How does a binder cover exposed hydrocarbon without stranding the charges beside it? That is the problem at this site on a TPR repeat-containing protein from Methanohalophilus, where helices and loops set aliphatic and aromatic side chains among carboxylates and amides. The binder is a nanobody of 119 residues. All structures and binding effects here are computational predictions, with no experimental measurement behind them.

The target sequence is MEGMAAEKWFQLGFHAEYPEDKIRCYSRVLEVEKDSLIWDNEAIALVWTNKGIAHSDLTEYQEAIRCFDHALELDGNNPDIWYNRGIVYS

The starting nanobody is QVKLQESGGGLVQPGGSLRLSCASSVPLSGFRSMGWYRQAPGKQRELVAGIFRDGSTNYADSVKGRFTISRDDAKNTVFLQMNSLTTEDTAVYYCNAMLIEGEEVLFYWGQGTQVTVSS

Structure prediction before any mutation:
């Protein structure tokens, strides 16, 4: 898999209409982006965050939290990630 | 509109050197990373080198020790110094930049510059 595959999967996920499709696409980004020559930790954290939001939209709250926790490991001072995680508990 | 323009490609002998430039229409500080990709005839585009906002760099195994990526923020330009070239380095080289905007990761590409390594 090339780094170009991660970019294509991200775009498919971002524009997908349904949360299930978003999750599939973002999961593919996270699988194929193994070398972050140009994908820095904040970009990868954004993928985890978007996947978590999609899980939350499906009311899959435990998985959403796992996704947000992955994002926080990469970008732990990002208030938007903490905000999204907090919404799950409300 | 972000525009990237590569230059510096050409024909070179094996063992020779080339320096590629990628000029950006906007300051480099807005990008999270920039990089060089290459595509040989009949092959998929592959990553060659990347440079992040903090100045850290990464390289594909096939070019480590031979290629150096660098940036000059004052000139809005990223460089790829290519040394000890072989025929396997023959490809079109593309500059790339990554930006985050809201919930979206955006990629910008140049048009490419041809590098040909031949006797």
């Amino acid at each position: 898999m090339e780094g170009m595959a991660a970019e294509k999967w991200f775009q498919l996920g971002f524009h997908a209409e349904y949360p299930e499709d978003k999750i599939r696409c973002y999961s593919r980004v996270l699988e194929v982006e193994k070398d972050s020559l140009i994908w820095d930790n904040e970009a990868i954290a954004l993928v985890w965050t978007n996947k978590g939001i999609a899980h939350s939209d499906l009311t899959e709250y435990q998985e959403a939290i796992r996704c947000f926790d992955h994002a926080l490991e990469l970008d732990g001072n990002n208030p938007d990630i903490w905000y999204n995680r907090g919404i799950v508990y409300s | 509109q972000v525009k990237l323009q590569e230059s510096g490609g050409g024909l070179v002998q094996p063992g020779g050197s080339l320096r590629l430039s990628c000029a950006s229409s906007v300051p480099l500080s807005g990008f999270r990373s920039m990089g060089w990709y290459r595509q040989a005839p009949g092959k998929q585009r592959e990553l060659v080198a990347g440079i992040f906002r903090d100045g850290s760099t990464n390289y594909a195994d096939s070019v480590k020790g031979r290629f150096t990526i660098s940036r000059d923020d004052a000139k809005n330009t990223v460089f790829l110094q290519m040394n000890s070239l072989t025929t396997e380095d023959t490809a079109v080289y593309y500059c790339n930049a990554m930006l985050i905007e809201g919930e979206e990761v955006l990629f910008y590409w140049g048009q490419g510059t041809q590098v040909t390594v031949s006797s």

Numbering runs sequentially along each chain, without an antibody scheme. Each round alters the best design so far, the incumbent, and is judged against it.

Determine whether predicted binding rises after Glu103Tyr in CDR3. Yes, it rises, and this variant becomes the incumbent. Glutamate offers only a backbone hydrogen bond to the target's Asn50. Tyrosine keeps that bond, lies against Leu46 and hydrogen-bonds to Asn84. A ring with a polar tip plausibly suits a helical surface where hydrocarbon and amide sit together.

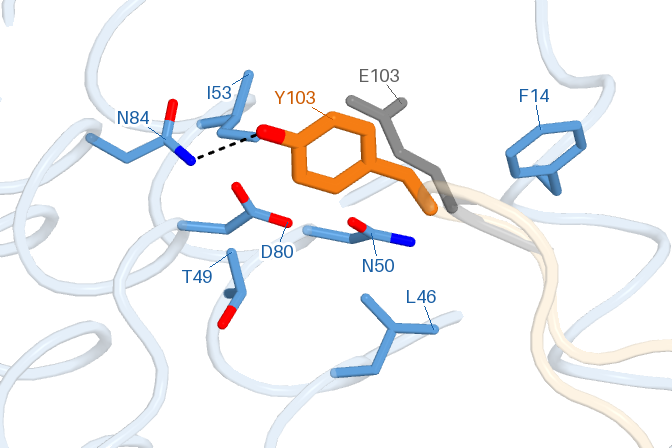
Glu103Tyr near target Leu46, Asn50 and Asn84, with the old side chain gray, the new one orange and target residues blue. The close-ups each come from a single predicted structure, whose polar contacts are dashed; a bond that most other predictions lack is treated as absent in the text.

Could Gly50Phe in CDR2 weaken the interaction with the target? Unlikely; it should stay similar, and the incumbent stands. Glycine only grazes the target's Leu37 and Ile38, whereas phenylalanine rests on both. However, the binder's Ser33 loses its packing against Ile38, so the ring may simply trade one contact for another.

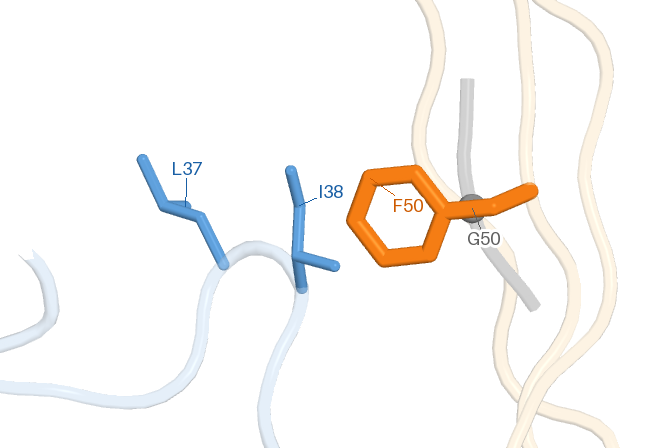
Gly50Phe beside target Leu37 and Ile38.

In brief, what is the expected effect of Tyr103Asn? It is expected to diminish binding. Asparagine keeps the backbone bond to the target's Asn50 and touches Phe14, but gives up Leu46 and Asn84. The short amide apparently cannot replace the ring's reach, even with a new contact between the binder's Gln44 and the target's Met1.

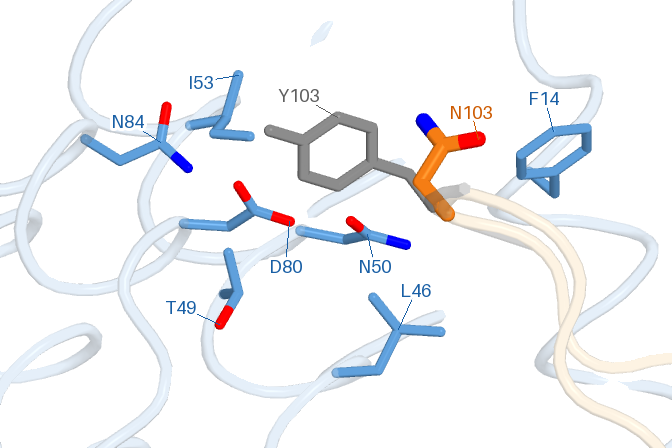
Tyr103Asn with target Phe14, Leu46, Asn50 and Asn84.

True or false: the Phe107Tyr variant, altered in CDR3, would outperform the incumbent. False, it is predicted to underperform. Tyrosine still packs against the target's Glu7 and Trp39, and adds contact with Ile38 and a hydrogen bond to Trp39. Meanwhile the binder's Tyr37 loses touch with target Met4. That loss, or the cost of taking a hydroxyl out of water, may outweigh the gains.

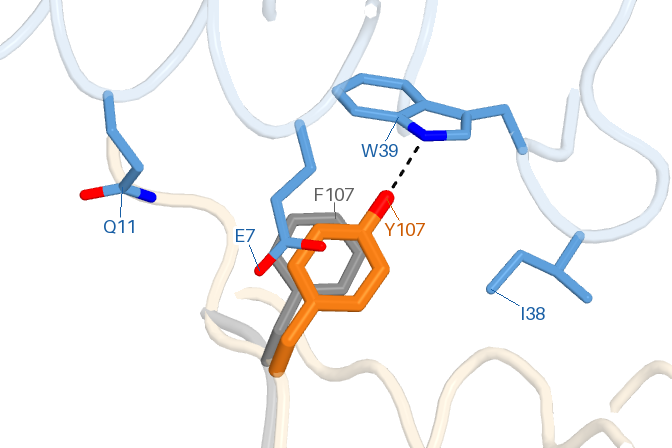
Phe107Tyr among target Glu7, Ile38 and Trp39.

Would you expect Tyr103Thr to help this binder engage the target? No, it should hinder engagement. Only the backbone bond to the target's Asn50 remains. Since glutamate, asparagine and threonine all make that bond, tyrosine's advantage probably lies in its side chain reaching Leu46 and Asn84.

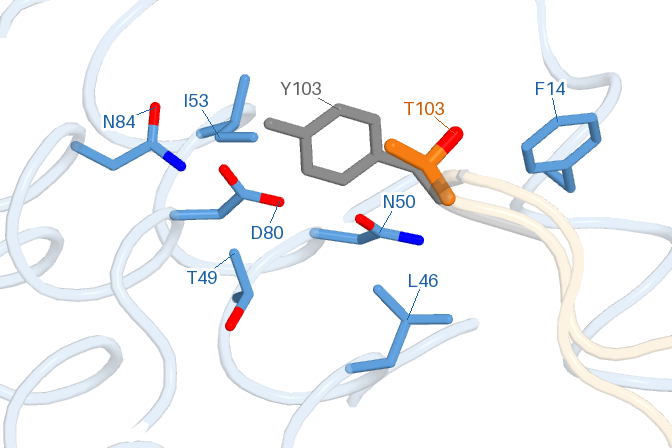
Tyr103Thr near target Leu46, Asn50 and Asn84.

Determine whether binding rises after Arg32Phe in CDR1. No, in the model it falls. Arginine lies along the target's Asp40 and Glu42 and forms salt bridges with them. Phenylalanine touches only Glu42, and the binder's Phe52 also loses contact with target Trp39. A nonpolar ring likely shields the acidic patch from water while offering it no polar partner.

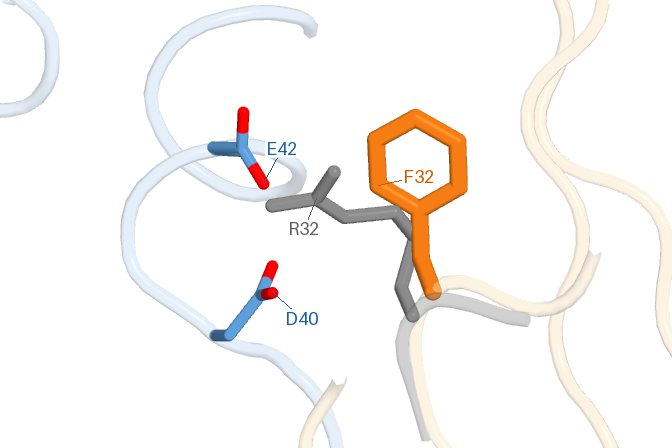
Arg32Phe facing target Asp40 and Glu42.

Could Gly102Ala in CDR3 weaken the interaction? Yes, it is predicted to weaken it. Either residue merely brushes the target's Leu46, so the contacts do not explain the result. Perhaps the loop needs a backbone shape that glycine adopts more easily.

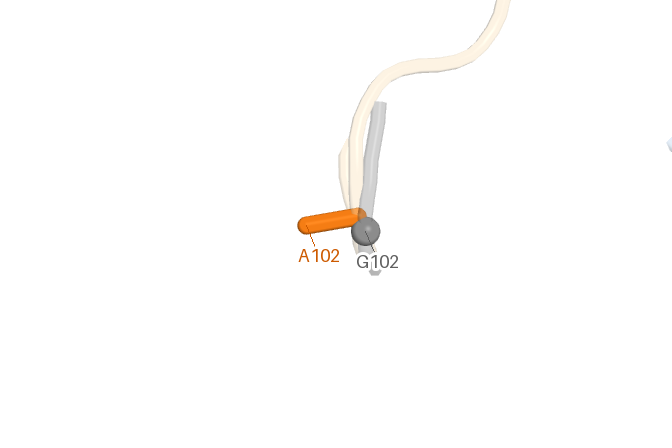
Gly102Ala, with no target residue close enough to be drawn.

What, in short, is the expected effect of Phe52Leu in CDR2? It is expected to enhance binding, and the change is carried forward. Phenylalanine spreads across the target's Leu37, Ile38, Trp39 and Asp40, while leucine touches only Ile38 and Asp40. The binder's Met98 also shifts from target Ala43 to Ile38. The smaller side chain may let this loop settle more comfortably against the binder, despite touching less of it.

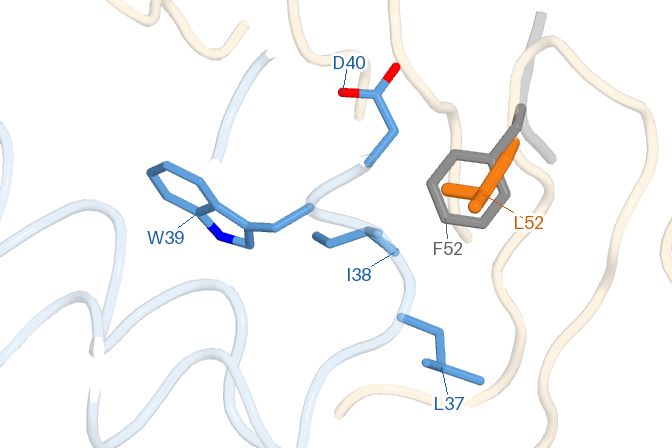
Phe52Leu against the target loop from Leu37 to Asp40.

True or false: Glu104Asn + Val105Ile, both in CDR3, would outperform the incumbent. True, the pair is predicted to outperform it, and both changes stay. Asparagine contacts the target's Phe14, as glutamate does. Isoleucine retains valine's packing on Phe10 and Trp39 and its backbone bond to Gln11, while extending to Ala43 and Leu46. Fuller hydrophobic packing could help, as could shedding a negative charge near an acidic target, but neither change is tested alone.

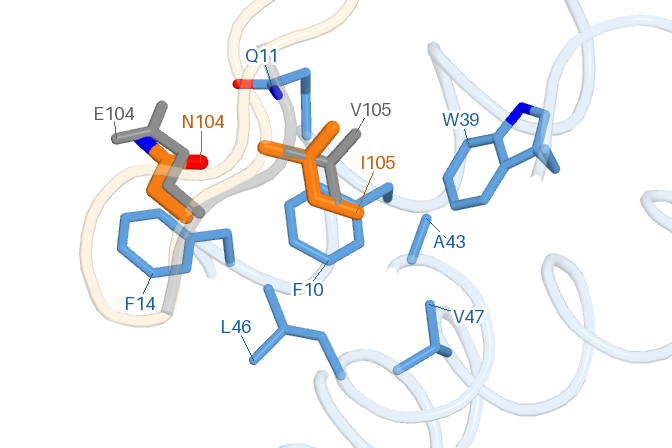
Glu104Asn + Val105Ile with target Phe10, Gln11, Phe14, Trp39, Ala43 and Leu46.

Would you expect Ile100Val + Phe107Ser, both in CDR3, to help engagement? No, together they should hinder it. Valine keeps the target's Leu46 but loses isoleucine's contacts with Glu42 and Ala43. Serine stays against Glu7 and hydrogen-bonds to it, but abandons Trp39. The binder's Asn104 gains a bond to target Gln11. The new polar contacts seem not to repay the lost packing, though the cost cannot be assigned to either change.

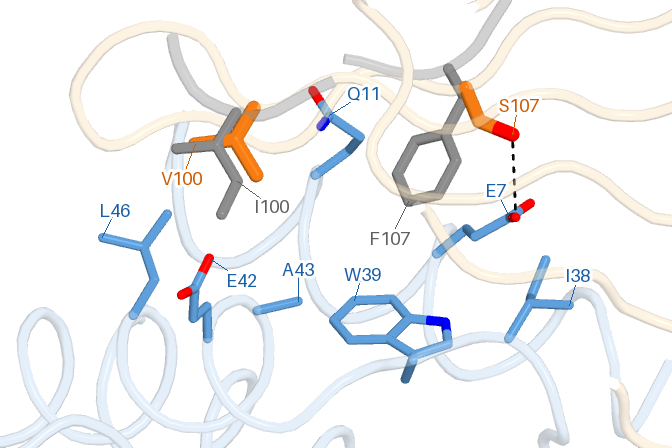
Ile100Val + Phe107Ser with target Glu7, Trp39, Glu42, Ala43 and Leu46.

Determine whether binding rises after Met98Leu in CDR3. No, predicted binding stays about flat, so methionine remains. Methionine touches the target's Ile38 and Trp39, and leucine only Trp39, while the binder's Trp109 gains a hydrogen bond to target Glu7. These similarly sized nonpolar side chains appear to serve about equally well.

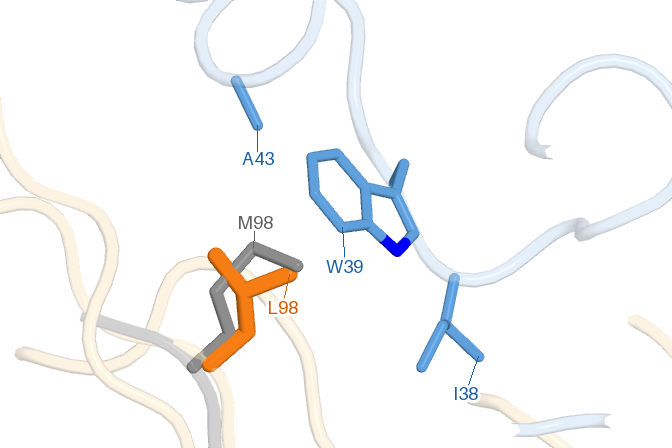
Met98Leu near target Ile38, Trp39 and Ala43.

Could Ser56Thr in CDR2 weaken the interaction? Unlikely; it should stay similar, and serine is retained. Neither residue makes lasting contact with the target, so the added methyl group presumably has nothing to act on.

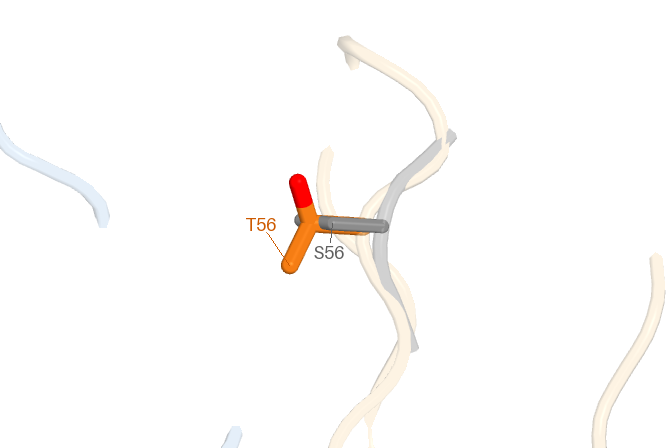
Ser56Thr, with no target residue near enough to show.

Briefly, what is the expected effect of Arg32Asn + Met98Leu? The pair is expected to have little effect and is not adopted. Asparagine replaces the salt bridges with hydrogen bonds to the same target residues, Asp40 and Glu42. Leucine here touches Ile38, Trp39 and Ala43, while the binder's Leu47 loses Ile38. Given that Met98Leu alone ties and Arg32Phe loses ground, position 32 seems to need a hydrogen-bond donor more than a formal charge.

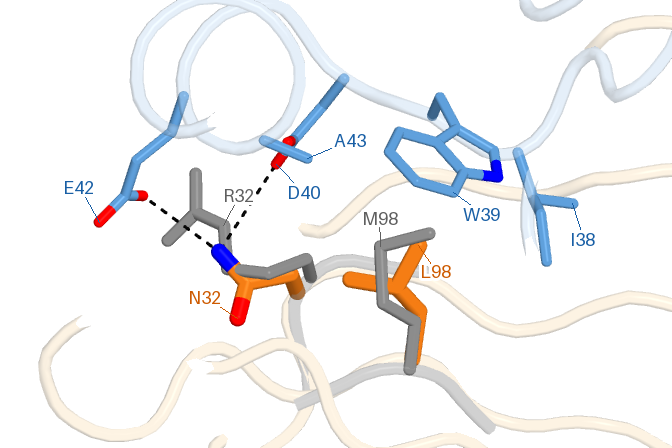
Arg32Asn + Met98Leu with target Ile38, Trp39, Asp40, Glu42 and Ala43.

True or false: Gly50Asp + Ile100Met would outperform the incumbent. False, it is predicted to underperform by a wide margin. Methionine keeps isoleucine's contacts with the target's Glu42, Ala43 and Leu46, and aspartate, like glycine, only skims Leu37 and Ile38. Yet the binder's Ser33 loses both its packing and its hydrogen bond at Ile38, and Arg32 stops packing against Asp40. New contacts from binder Phe107 to Ile38 and Trp109 to Glu7 do not compensate. A carboxylate beside a hydrophobic loop is a plausible cause, but methionine's share is unknown.

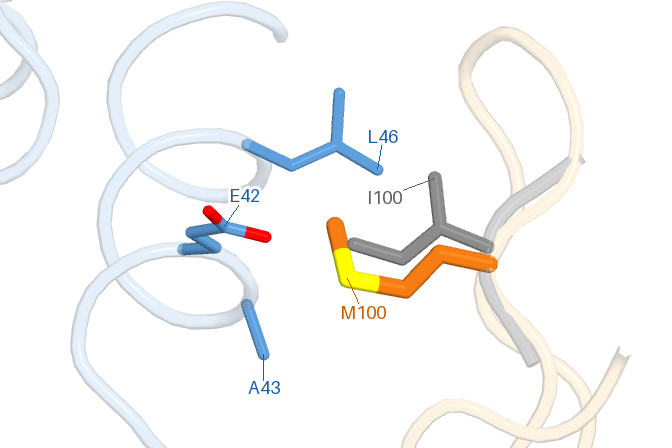
Ile100Met beside target Glu42, Ala43 and Leu46.

Would you expect Tyr59Asn in CDR2 to help engagement? No, modelled engagement seems unaffected, and tyrosine stays. Its glancing contact with the target's Leu37 disappears, as does the hydrogen bond from binder Asn58 to the Leu37 backbone. This edge of the interface appears forgiving.

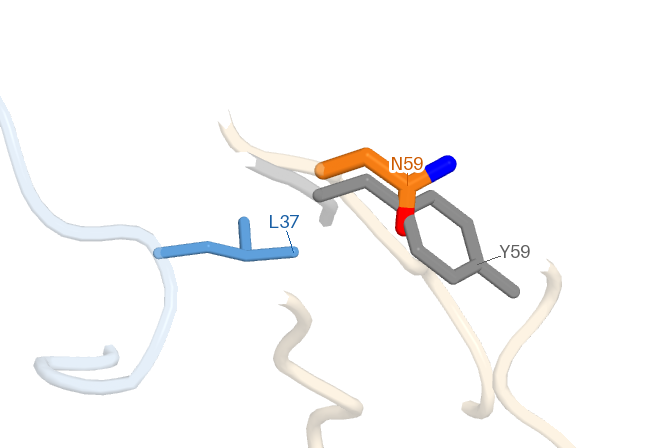
Tyr59Asn near target Leu37.

Determine whether binding rises after Gly30Arg + Met98Leu. No, it is computed to stay roughly level, leaving the incumbent in place. Position 30 in CDR1 has no steady target contact as either residue. Leucine again keeps Trp39 and drops Ile38, and binder Trp109 again bonds to Glu7. Even against an acidic target, a positive charge without a partner seems to add little.

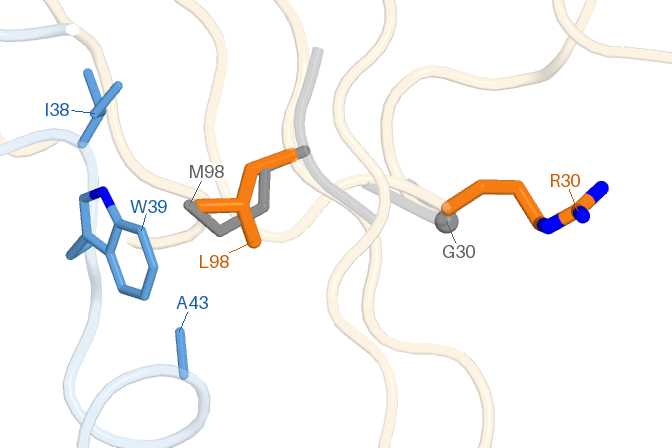
Gly30Arg + Met98Leu, shown with target Ile38, Trp39 and Ala43.

Could Ser33Thr in CDR1 weaken the interaction? Yes, it likely weakens it, so serine is kept. Threonine preserves the packing against the target's Ile38 and the hydrogen bond to its backbone. However, binder Leu52 loses Ile38 and Asp40, and binder Asn58 loses its bond to the Leu37 backbone. The extra methyl group may crowd its neighbors off the loop.

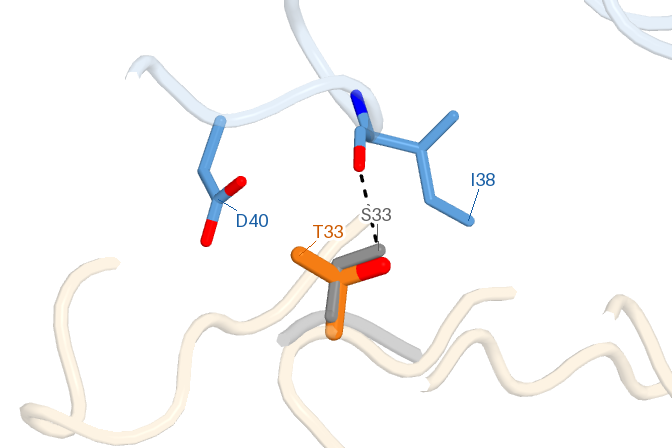
Ser33Thr beside target Ile38 and Asp40.

The best design overall carries Phe52Leu + Glu103Tyr + Glu104Asn + Val105Ile. It is predicted to bind far better than the starting nanobody, with a confidently modelled interface.

Its sequence is QVKLQESGGGLVQPGGSLRLSCASSVPLSGFRSMGWYRQAPGKQRELVAGILRDGSTNYADSVKGRFTISRDDAKNTVFLQMNSLTTEDTAVYYCNAMLIEGYNILFYWGQGTQVTVSS

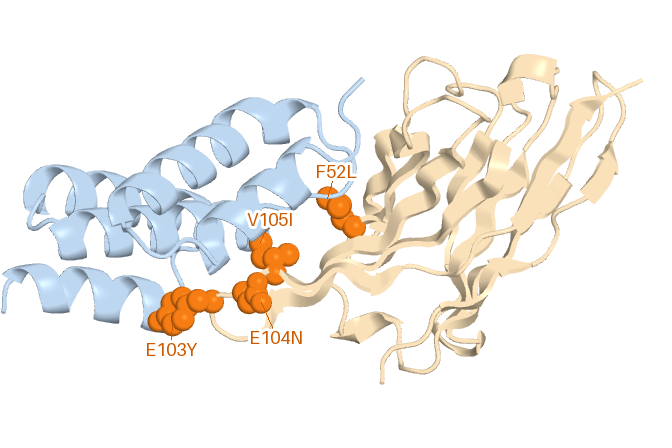
The final complex, with the target pale blue, the binder pale orange and side chains that differ from the start as orange spheres.

What, then, does this target want? Along its helices, the predictions favor substantial, largely nonpolar side chains from CDR3. Binder Tyr103 covers Leu46 and Ile53 and bonds to Asn84, Ile105 fits among Phe10, Trp39, Ala43 and Leu46, and Ile100 and Phe107 flank them. Backbone bonds to the target's Asn50 and Gln11 hold this stretch in place.

Around the target's Leu37 to Asp40 loop, the predictions favor a close fit, with serine at binder position 33, leucine at 52 and methionine or leucine at 98. The framework's Leu47 adds to this packing, while Tyr37, Arg45 and Trp109 cover target Met4. Position 32 does best with a polar donor facing Asp40 and Glu42.

The predictions disfavor a nonpolar ring at 32, short polar residues at 103, tyrosine at 107 and an added methyl group at 33 or 102. Shrinking 100 and 107 together also fares poorly, and pairing aspartate at 50 with methionine at 100 fares very poorly. An added contact seems worthwhile only when its neighbors keep their fit.